# Antibody Fv edits against the Veillonella head decoration protein

Target, the head decoration protein from Veillonella (possibly one domain of it): MAKYFNESELSYKTLLAGTQQPVVTDVVKITPGEYVLGTLLANDGSGNFAPVASADSALGAVLLQDTTADDKKVLVAYTGEFLISGVICSDKKGPSDALVEAAKSVNIYFRKQSNKEVK

Starting Fv: VH: EVQLLESGGGLVQPGGSLRLSCAASGFTFETKSMSWVRQAPGKGLEWVSSISGILGDTYYADSVKGRFTISRDNSKNTLYLQMNSLRAEDTAVYYCARLDGAPSPRRNNDPVWGQGTTVTVSS VL: QAVLTQPASLSASPGASASLTCTLRSGISVGSKYIYWYQQKPGSPPQYLLRYKSDSDKQQGSGVPSRFSGSKDASANAGILLISGLQSEDEADYYCMISHDGSRVFGGGTKLTVL

A model of the two together, with the target as the first chain:
């Protein structure tokens, strides 16, 4: 049975779709802005992470917190398994198929349902 | 729904201490920046302190720096303000607030305020 | 040298429009800031109205009537709250807020009277 993610419980723990891929976290610099938990990010070439658009061809992290415009350092996941319904791009859309494929090369995997429903 | 409920206000002498609490419910507390804002009688809003979500970075207005300490207990969904060395000018209604943050297409992340708790510092 | 300056009072007639300004201190550009607006009626806590950074990055509070809107005047370095079709229930205090260097800063507030 597919398990549907409840948006009212969206935290970084509930963003995770499973445990078969390790979640490697870090505190990184972020381009100033108001972003939500689950925003997909890439290094912007200046040492800061910034949100990616749904049609972009690369990413490097998943944001694990909400931000205010003054947050300069934020918690991210470099790797892991995430619910596709819990992530978002800068254009307010989910990732394109191309972005989903690009994510695999950095050990970021998007799932339609949580594989932790087994236990 | 989203609710912020302050407690711990009261009458205290100058130089005294109080600890304010704010119980949060209806949203994912640990990921949100939280703030204390006060309003003296007949006056405008004055930001007092904020604490970031997961990372817990703290910020203070110059008027309270060194005397007040903001903290949070994410396991209890509770925000605190420890107020030491209280002065008459600290007399105000103290609001717990989620003042700002990104809007969410999936959930209402609108700023929300509590009802306030009154602190009176008087001999 | 206040970080945010609002006029202390403003009066307007029912059905007219009110334009409430929030001017940032020199050295802080309005273009880079999210301007938050709050309404406060006597005896009540403030309530969120809207936030505005740009036409592509703005948000109306849940249940806030569309006659409330936000904008910016870059030449005046100011955020603007426009209230059209003024009604008697719009009589209140209005505060702007920004986040700056980790702090939050409120304007002094504008008392809007609808006469």
């Amino acid at each position: 049975m597919a398990k549907y993610f409840n948006e009212s419980e969206l935290s970084y723990k509930t963003l995770l779709a499973g445990t078969q891929q390790p979640v490697v976290t870090d505190v990184v610099k972020i381009t100033p802005g108001e972003y939500v938990l689950g925003t997909l990010l890439a290094n912007d070439g200046s040492g800061n992470f910034a949100p990616v658009a749904s049609a972009d061809s690369a990413l490097g992290a998943v944001l694990l917190q909400d931000t205010t415009a003054d947050d300069k350092k934020v918690l991210v996941a470099y790797t892991g398994e995430f619910l596709i319904s819990g992530v978002i791009c800068s254009d307010k859309k989910g990732p394109s198929d191309a972005l989903v494929e690009a994510a695999k090369s950095v050990n970021i995997y998007f799932r339609k349902q949580s594989n932790k429903e087994v236990k | 729904e989203v609710q912020l409920l302050e407690s711990g206000g009261g009458l205290v002498q100058p130089g005294g201490s109080l600890r304010l609490s704010c119980a949060a419910s209806g949203f994912t507390f640990e990921t949100k920046s939280m703030s204390w804002v006060r309003q003296a009688p007949g006056k405008g809003l004055e930001w007092v302190s904020s604490i970031s979500g997961i990372l817990g970075d703290t910020y203070y207005a110059d008027s309270v720096k060194g005397r007040f300490t903001i903290s949070r207990d994410n396991s209890k969904n509770t925000l605190y303000l420890q107020m030491n060395s209280l002065r008459a000018e600290d007399t105000a209604v103290y609001y717990c607030a989620r003042l700002d943050g990104a809007p969410s297409p999936r959930r209402n992340n609108d700023p929300v305020w509590g009802q306030g708790t009154t602190v009176t510092v008087s001999s | 040298q206040a970080v945010l300056t609002q006029p202390a009072s403003l009066s307007a007639s029912p059905g007219a429009s009110a334009s409430l300004t929030c001017t940032l201190r020199s050295g802080i550009s309005v273009g880079s800031k999210y301007i938050y607006w709050y309404q406060q009626k006597p005896g009540s806590p403030p309530q969120y109205l809207l936030r505005y950074k740009s036409d592509s990055d703005k948000q109306q509070g849940s249940g806030v009537p569309s006659r409330f809107s936000g904008s910016k005047d870059a030449s005046a370095n100011a955020g603007i709250l426009l209230i059209s079709g003024l009604q008697s229930e719009d009589e209140a205090d209005y505060y702007c807020m920004i986040s700056h260097d980790g702090s939050r800063v409120f304007g002094g507030g504008t008392k809007l009277t609808v006469l």

Binder residues carry H: for the heavy chain or L: for the light chain, and residues without a prefix belong to the target. Numbering runs sequentially along each chain and follows no antibody scheme. All structures and effects on binding come from a model's predictions, not from measurement.

The site is mostly loop. In the starting design, the light chain gathers around two acidic residues, Glu34 and Asp70. CDR-H3 lies along Glu34, Tyr35 and Val36 and reaches Ile88. CDR-H1 meets Leu10 and Ser11 and forms a salt bridge to Asp66, while CDR-H2 covers a hydrophobic patch of Tyr12, Val27, Val74 and Leu75. Each step makes one edit to the running best, which is initially the starting Fv.

## The light chain at Glu34

Step 1 is L:Y36W, in CDR-L1. L:Tyr36 rests against Glu34 and hydrogen-bonds to it. The variant is a drop, predicted to bind the target far worse. The model cannot place it reliably, so its contacts are unknown. Tryptophan lacks the hydroxyl that suits a carboxylate, and its larger ring probably does not fit.

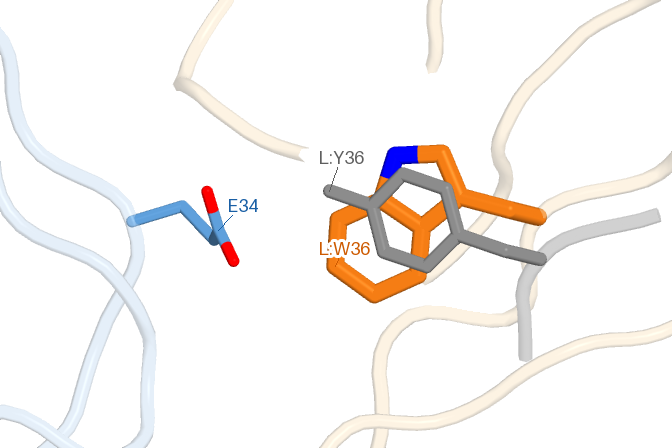
L:Y36W beside Glu34, with the old side chain in gray, the new one in orange and the target in blue. The close-ups each come from a single predicted structure, whose polar contacts are dashed; the description keeps to bonds found in a majority of the models.

## The heavy-chain rim

Step 2 is H:E30Y, in CDR-H1, where H:Glu30 only grazes Ser11. The prediction classes this mutant as roughly affinity-neutral, and it is not kept. The tyrosine lies against Glu9 and hydrogen-bonds to its backbone. The pose shifts, and H:Arg106 gains a hydrogen bond to the Val87 backbone, but packing is lost between H:Thr28 and Ser11, H:Ile54 and Tyr12, and L:Arg51 and Glu34. The gains and losses appear to cancel.

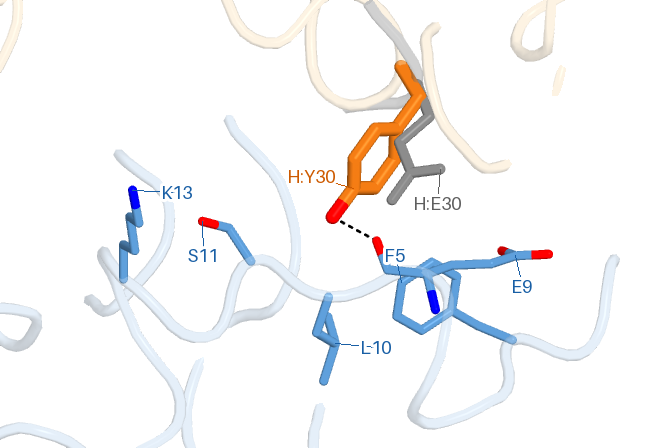
H:E30Y with target residues Glu9, Leu10 and Ser11.

Step 3 is H:R106N, in CDR-H3. H:Arg106 makes faint contact with Ser85 and Val87. The variant's modelled grip is about as tight as before, so the running best stands. The asparagine hydrogen-bonds to the Ser85 backbone, and neighbouring H:Arg107 gains a salt bridge to Asp66. These polar contacts may do little more than replace bonds to water.

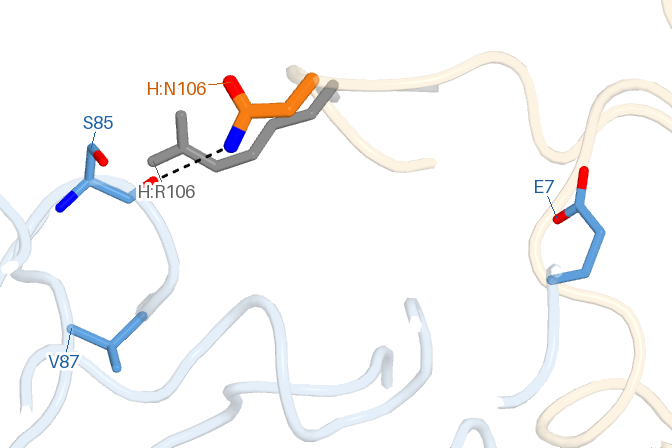
H:R106N with target residues Glu7, Ser85 and Val87.

## CDR-H3 and CDR-L3 on the acidic loops

Step 4 is H:A102P. In CDR-H3, H:Ala102 sits against Glu34, Tyr35 and Val36. Set against the running best, the variant's predicted binding is superior, and the edit is carried forward. Proline keeps those contacts and also reaches Asp66. Its compact ring probably fills the space between two target loops, and it may stiffen CDR-H3 in a shape that fits.

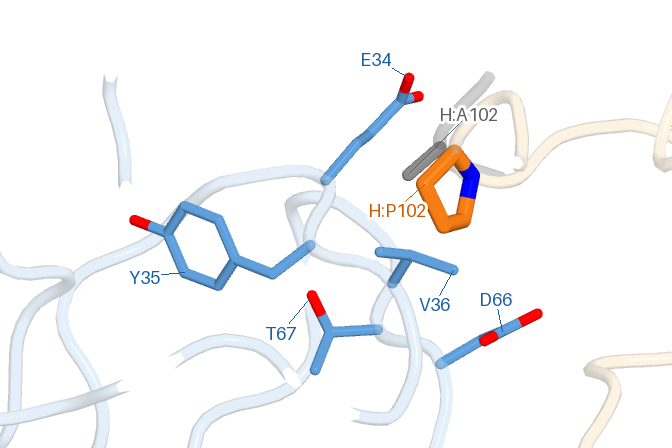
H:A102P among Glu34, Tyr35, Val36 and Asp66.

Step 5 is H:P102V, replacing the proline that touches Glu34, Tyr35, Val36 and Asp66. This variant is dropped, as it is expected to bind far worse. No dependable model of the complex emerges. Valine is nonpolar and close to proline in size, which suggests that shape matters here: its branch near the backbone may crowd the target or disfavor the loop's conformation.

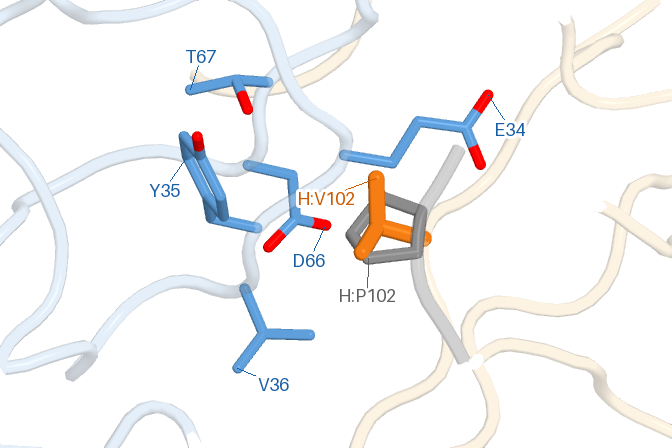
H:P102V among Glu34, Tyr35, Val36 and Asp66.

Step 6 is L:S99R, in CDR-L3, where L:Ser99 hydrogen-bonds to Asp70. The computed classification is strongly affinity-reducing, and serine stays. The model finds no convincing placement for the variant. Although arginine complements aspartate in charge, it is probably too long for a spot where the binder's backbone already comes close enough to bond to Asp70.

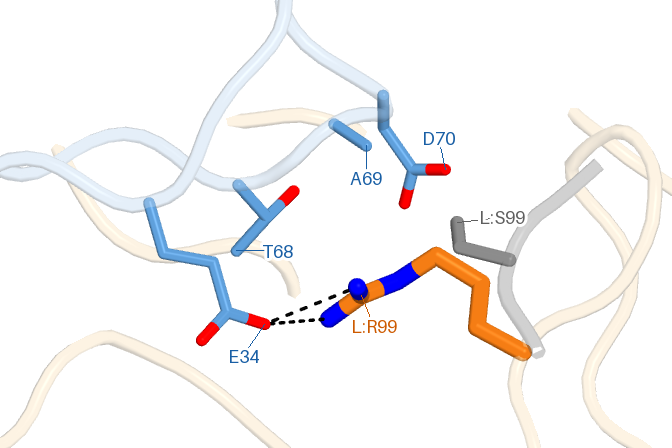
L:S99R with Glu34, Thr68, Ala69 and Asp70.

## CDR-H3 around Val36

Step 7 is H:R107Y. H:Arg107 has only a glancing contact with Thr14. The variant's predicted grip is tighter than before, and it becomes the running best, alongside the earlier H:A102P. The tyrosine merely brushes Val36, Leu37 and Asp66. Elsewhere, H:Arg106 gains a hydrogen bond to the Leu37 backbone, and H:Glu30 loses contact with Ser11. The tyrosine's own contacts hardly explain the gain, which may come from settling the neighbouring part of the loop.

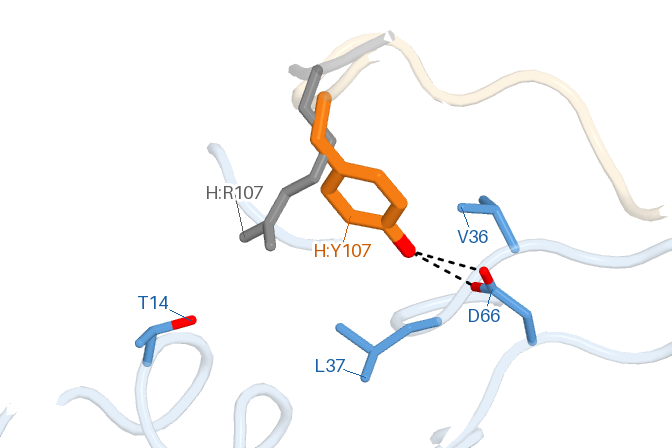
H:R107Y with Thr14, Val36, Leu37 and Asp66.

Step 8 is H:N109F. H:Asn109 forms a hydrogen bond with Asp66. Compared with the running best, the variant's modelled binding is inferior, so the edit is left out. Phenylalanine loses the bond and only skims Val36 and Asp66. The likely cost is leaving a carboxylate without one of its polar partners while adding little packing.

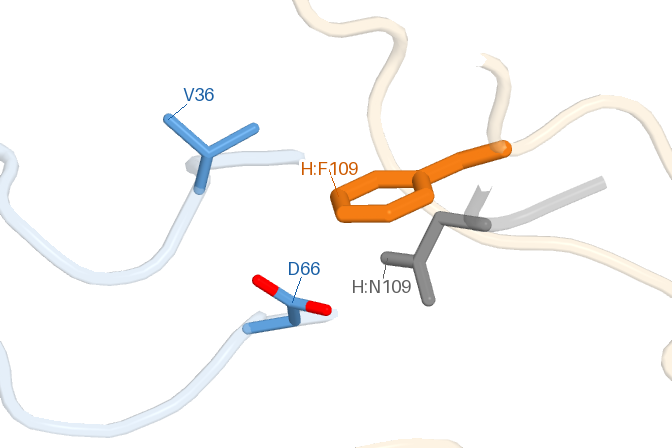
H:N109F beside Val36 and Asp66.

Step 9 is H:S104V. H:Ser104 lightly touches Val36. The variant is a drop, computed to bind worse. Valine does nestle against Val36, but H:Arg106 loses both its hydrogen bond to the Leu37 backbone and its packing against Gly86. The new hydrophobic contact seems to come at the expense of the loop's fit two residues along.

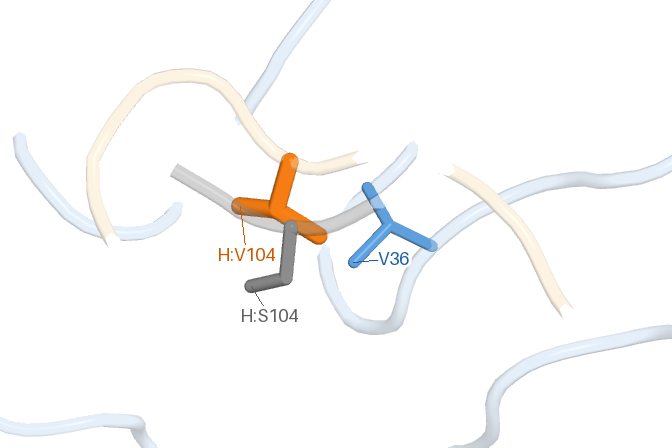
H:S104V beside Val36.

Step 10 is H:P103E. H:Pro103 is likewise in marginal contact with Val36. By prediction the mutant is about affinity-neutral, and the running best is unchanged. The glutamate forms a salt bridge with Lys92. That pairing may be too exposed to add much, or it may just offset the loss of proline's rigidity.

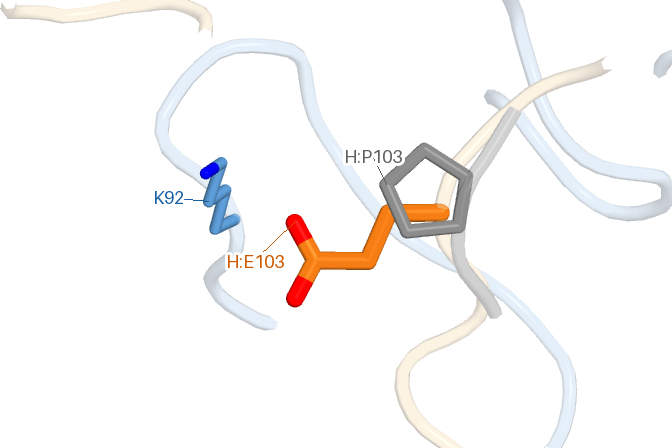
H:P103E beside Lys92.

## The loop from Asp66 to Asp70

Step 11 applies L:S99R to a running best that now includes H:R107Y. L:Ser99 still hydrogen-bonds to Asp70. The variant's expected grip is far looser than before, and it is discarded. This time there is a pose to inspect: arginine forms a salt bridge with Asp70 and both presses against and hydrogen-bonds to Thr68. However, L:Tyr34 loses its hydrogen bond to the Glu34 backbone and its contact with Ala69, and L:Tyr36 loses its hydrogen bond to Glu34. The long side chain plausibly displaces CDR-L1, which would also fit step 6.

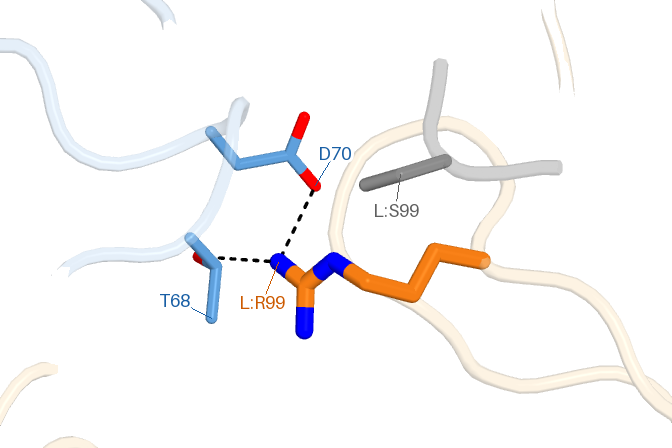
L:S99R with Thr68 and Asp70.

Step 12 is H:P102R, at the CDR-H3 proline lying between Asp66 and the stretch from Glu34 to Val36. Against the running best, predicted binding is far inferior, so proline remains. The modelled complex is too uncertain for contacts to be read. Acidic neighbours might seem to invite a positive charge, but the results for alanine, proline, valine and arginine together suggest a tight space with strict demands on shape.

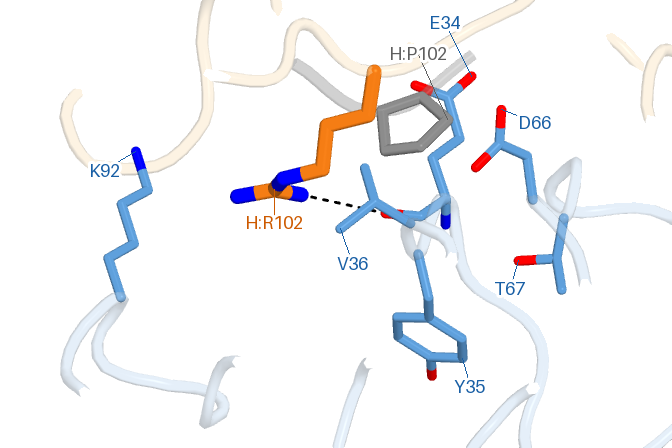
H:P102R with Glu34, Tyr35, Val36, Asp66 and Lys92.

## CDR-H2 and CDR-H1 near Gln65 and Thr68

Step 13 is H:G53A, in CDR-H2. H:Gly53 has no consistent contact with the target. The variant is a keeper, predicted to bind better, and it becomes the running best. The added methyl group rests against Gln65. It probably fills a small gap, and alanine may also make the loop less flexible.

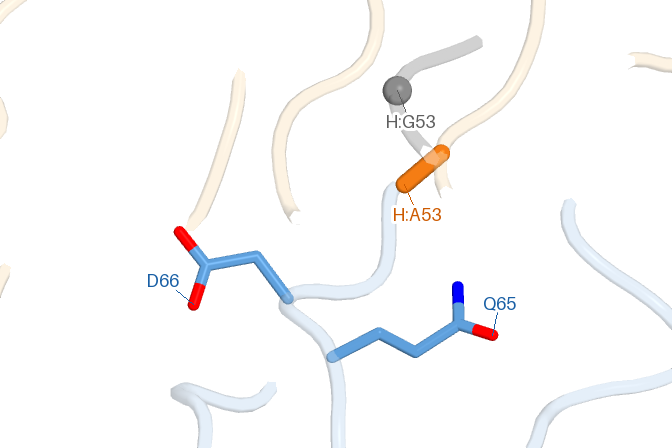
H:G53A beside Gln65 and Asp66.

Step 14 is H:S33H, in CDR-H1, where H:Ser33 just reaches Thr68. The model classes the mutant as affinity-reducing, and it is not retained. Histidine makes fuller contact with Thr68, so the contacts do not account for the result. Crowding, or burial of a polar ring without a partner, could be responsible.

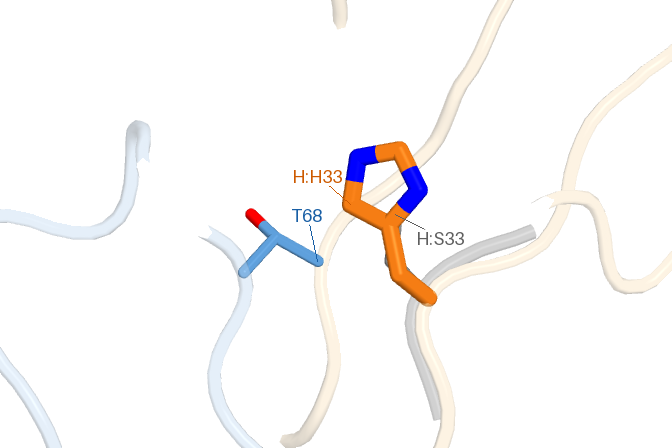
H:S33H beside Thr68.

Step 15 is H:I54M, in CDR-H2. H:Ile54 leans on Gln65 and Leu75. The variant's computed grip is not appreciably tighter or looser than before, so isoleucine stays. Methionine keeps both contacts and extends to Tyr12, while H:Leu55 picks up Val74. The extra packing may be balanced by the cost of ordering a more flexible side chain.

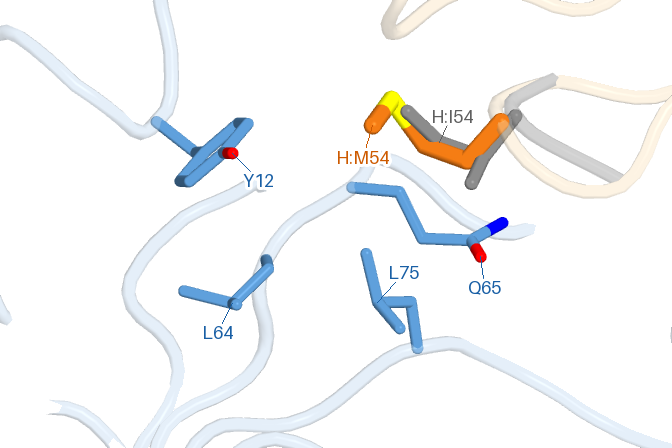
H:I54M with Tyr12, Leu64, Gln65 and Leu75.

## The whole interface

The overall best design carries H:G53A, H:A102P and H:R107Y, and it is predicted to bind far better than the starting Fv, with a confidently modelled interface.

Final Fv: VH: EVQLLESGGGLVQPGGSLRLSCAASGFTFETKSMSWVRQAPGKGLEWVSSISAILGDTYYADSVKGRFTISRDNSKNTLYLQMNSLRAEDTAVYYCARLDGPPSPRYNNDPVWGQGTTVTVSS VL: QAVLTQPASLSASPGASASLTCTLRSGISVGSKYIYWYQQKPGSPPQYLLRYKSDSDKQQGSGVPSRFSGSKDASANAGILLISGLQSEDEADYYCMISHDGSRVFGGGTKLTVL

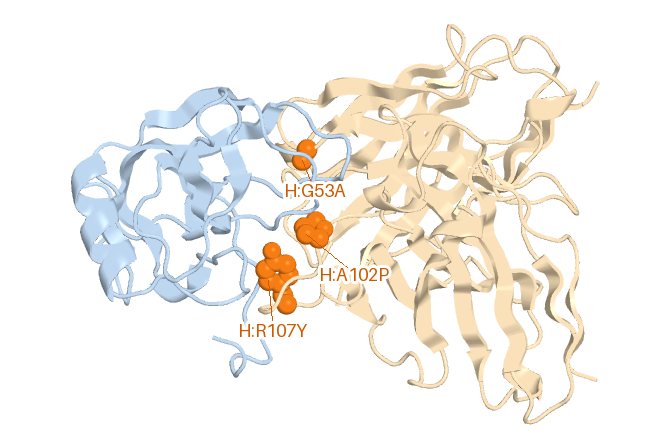
The final complex, with the target in pale blue, the binder in pale orange and the side chains from H:G53A, H:A102P and H:R107Y as orange spheres.

The predictions favor well-fitted polar partners for the target's acidic residues. Glu34 is held by L:Tyr34, L:Tyr36 and the framework residue L:Arg51. Asp66 pairs with H:Lys32, H:Asn109 and the backbone of H:Thr31. Asp70 takes hydrogen bonds from the small L:Ser99 and the CDR-L3 backbone that follows it.

Between these anchors, the predictions favor compact side chains: H:Pro102 between the target loops and H:Ala53 against Gln65. Nonpolar H:Ile54 and H:Leu55 cover Leu75 and Val27, with methionine an equal alternative to the isoleucine. H:Tyr107 is preferred to arginine, perhaps because it helps H:Arg106 reach the target backbone.

The edits to avoid, on these predictions, are those that replace the hydrogen-bonding L:Tyr36, L:Ser99 or H:Asn109 with something bulkier, put valine or arginine in place of H:Pro102, or enlarge H:Ser33 to histidine or H:Ser104 to valine. Extra polar contacts at the rim bring no clear predicted gain, and any new contact has to be weighed against those it disturbs.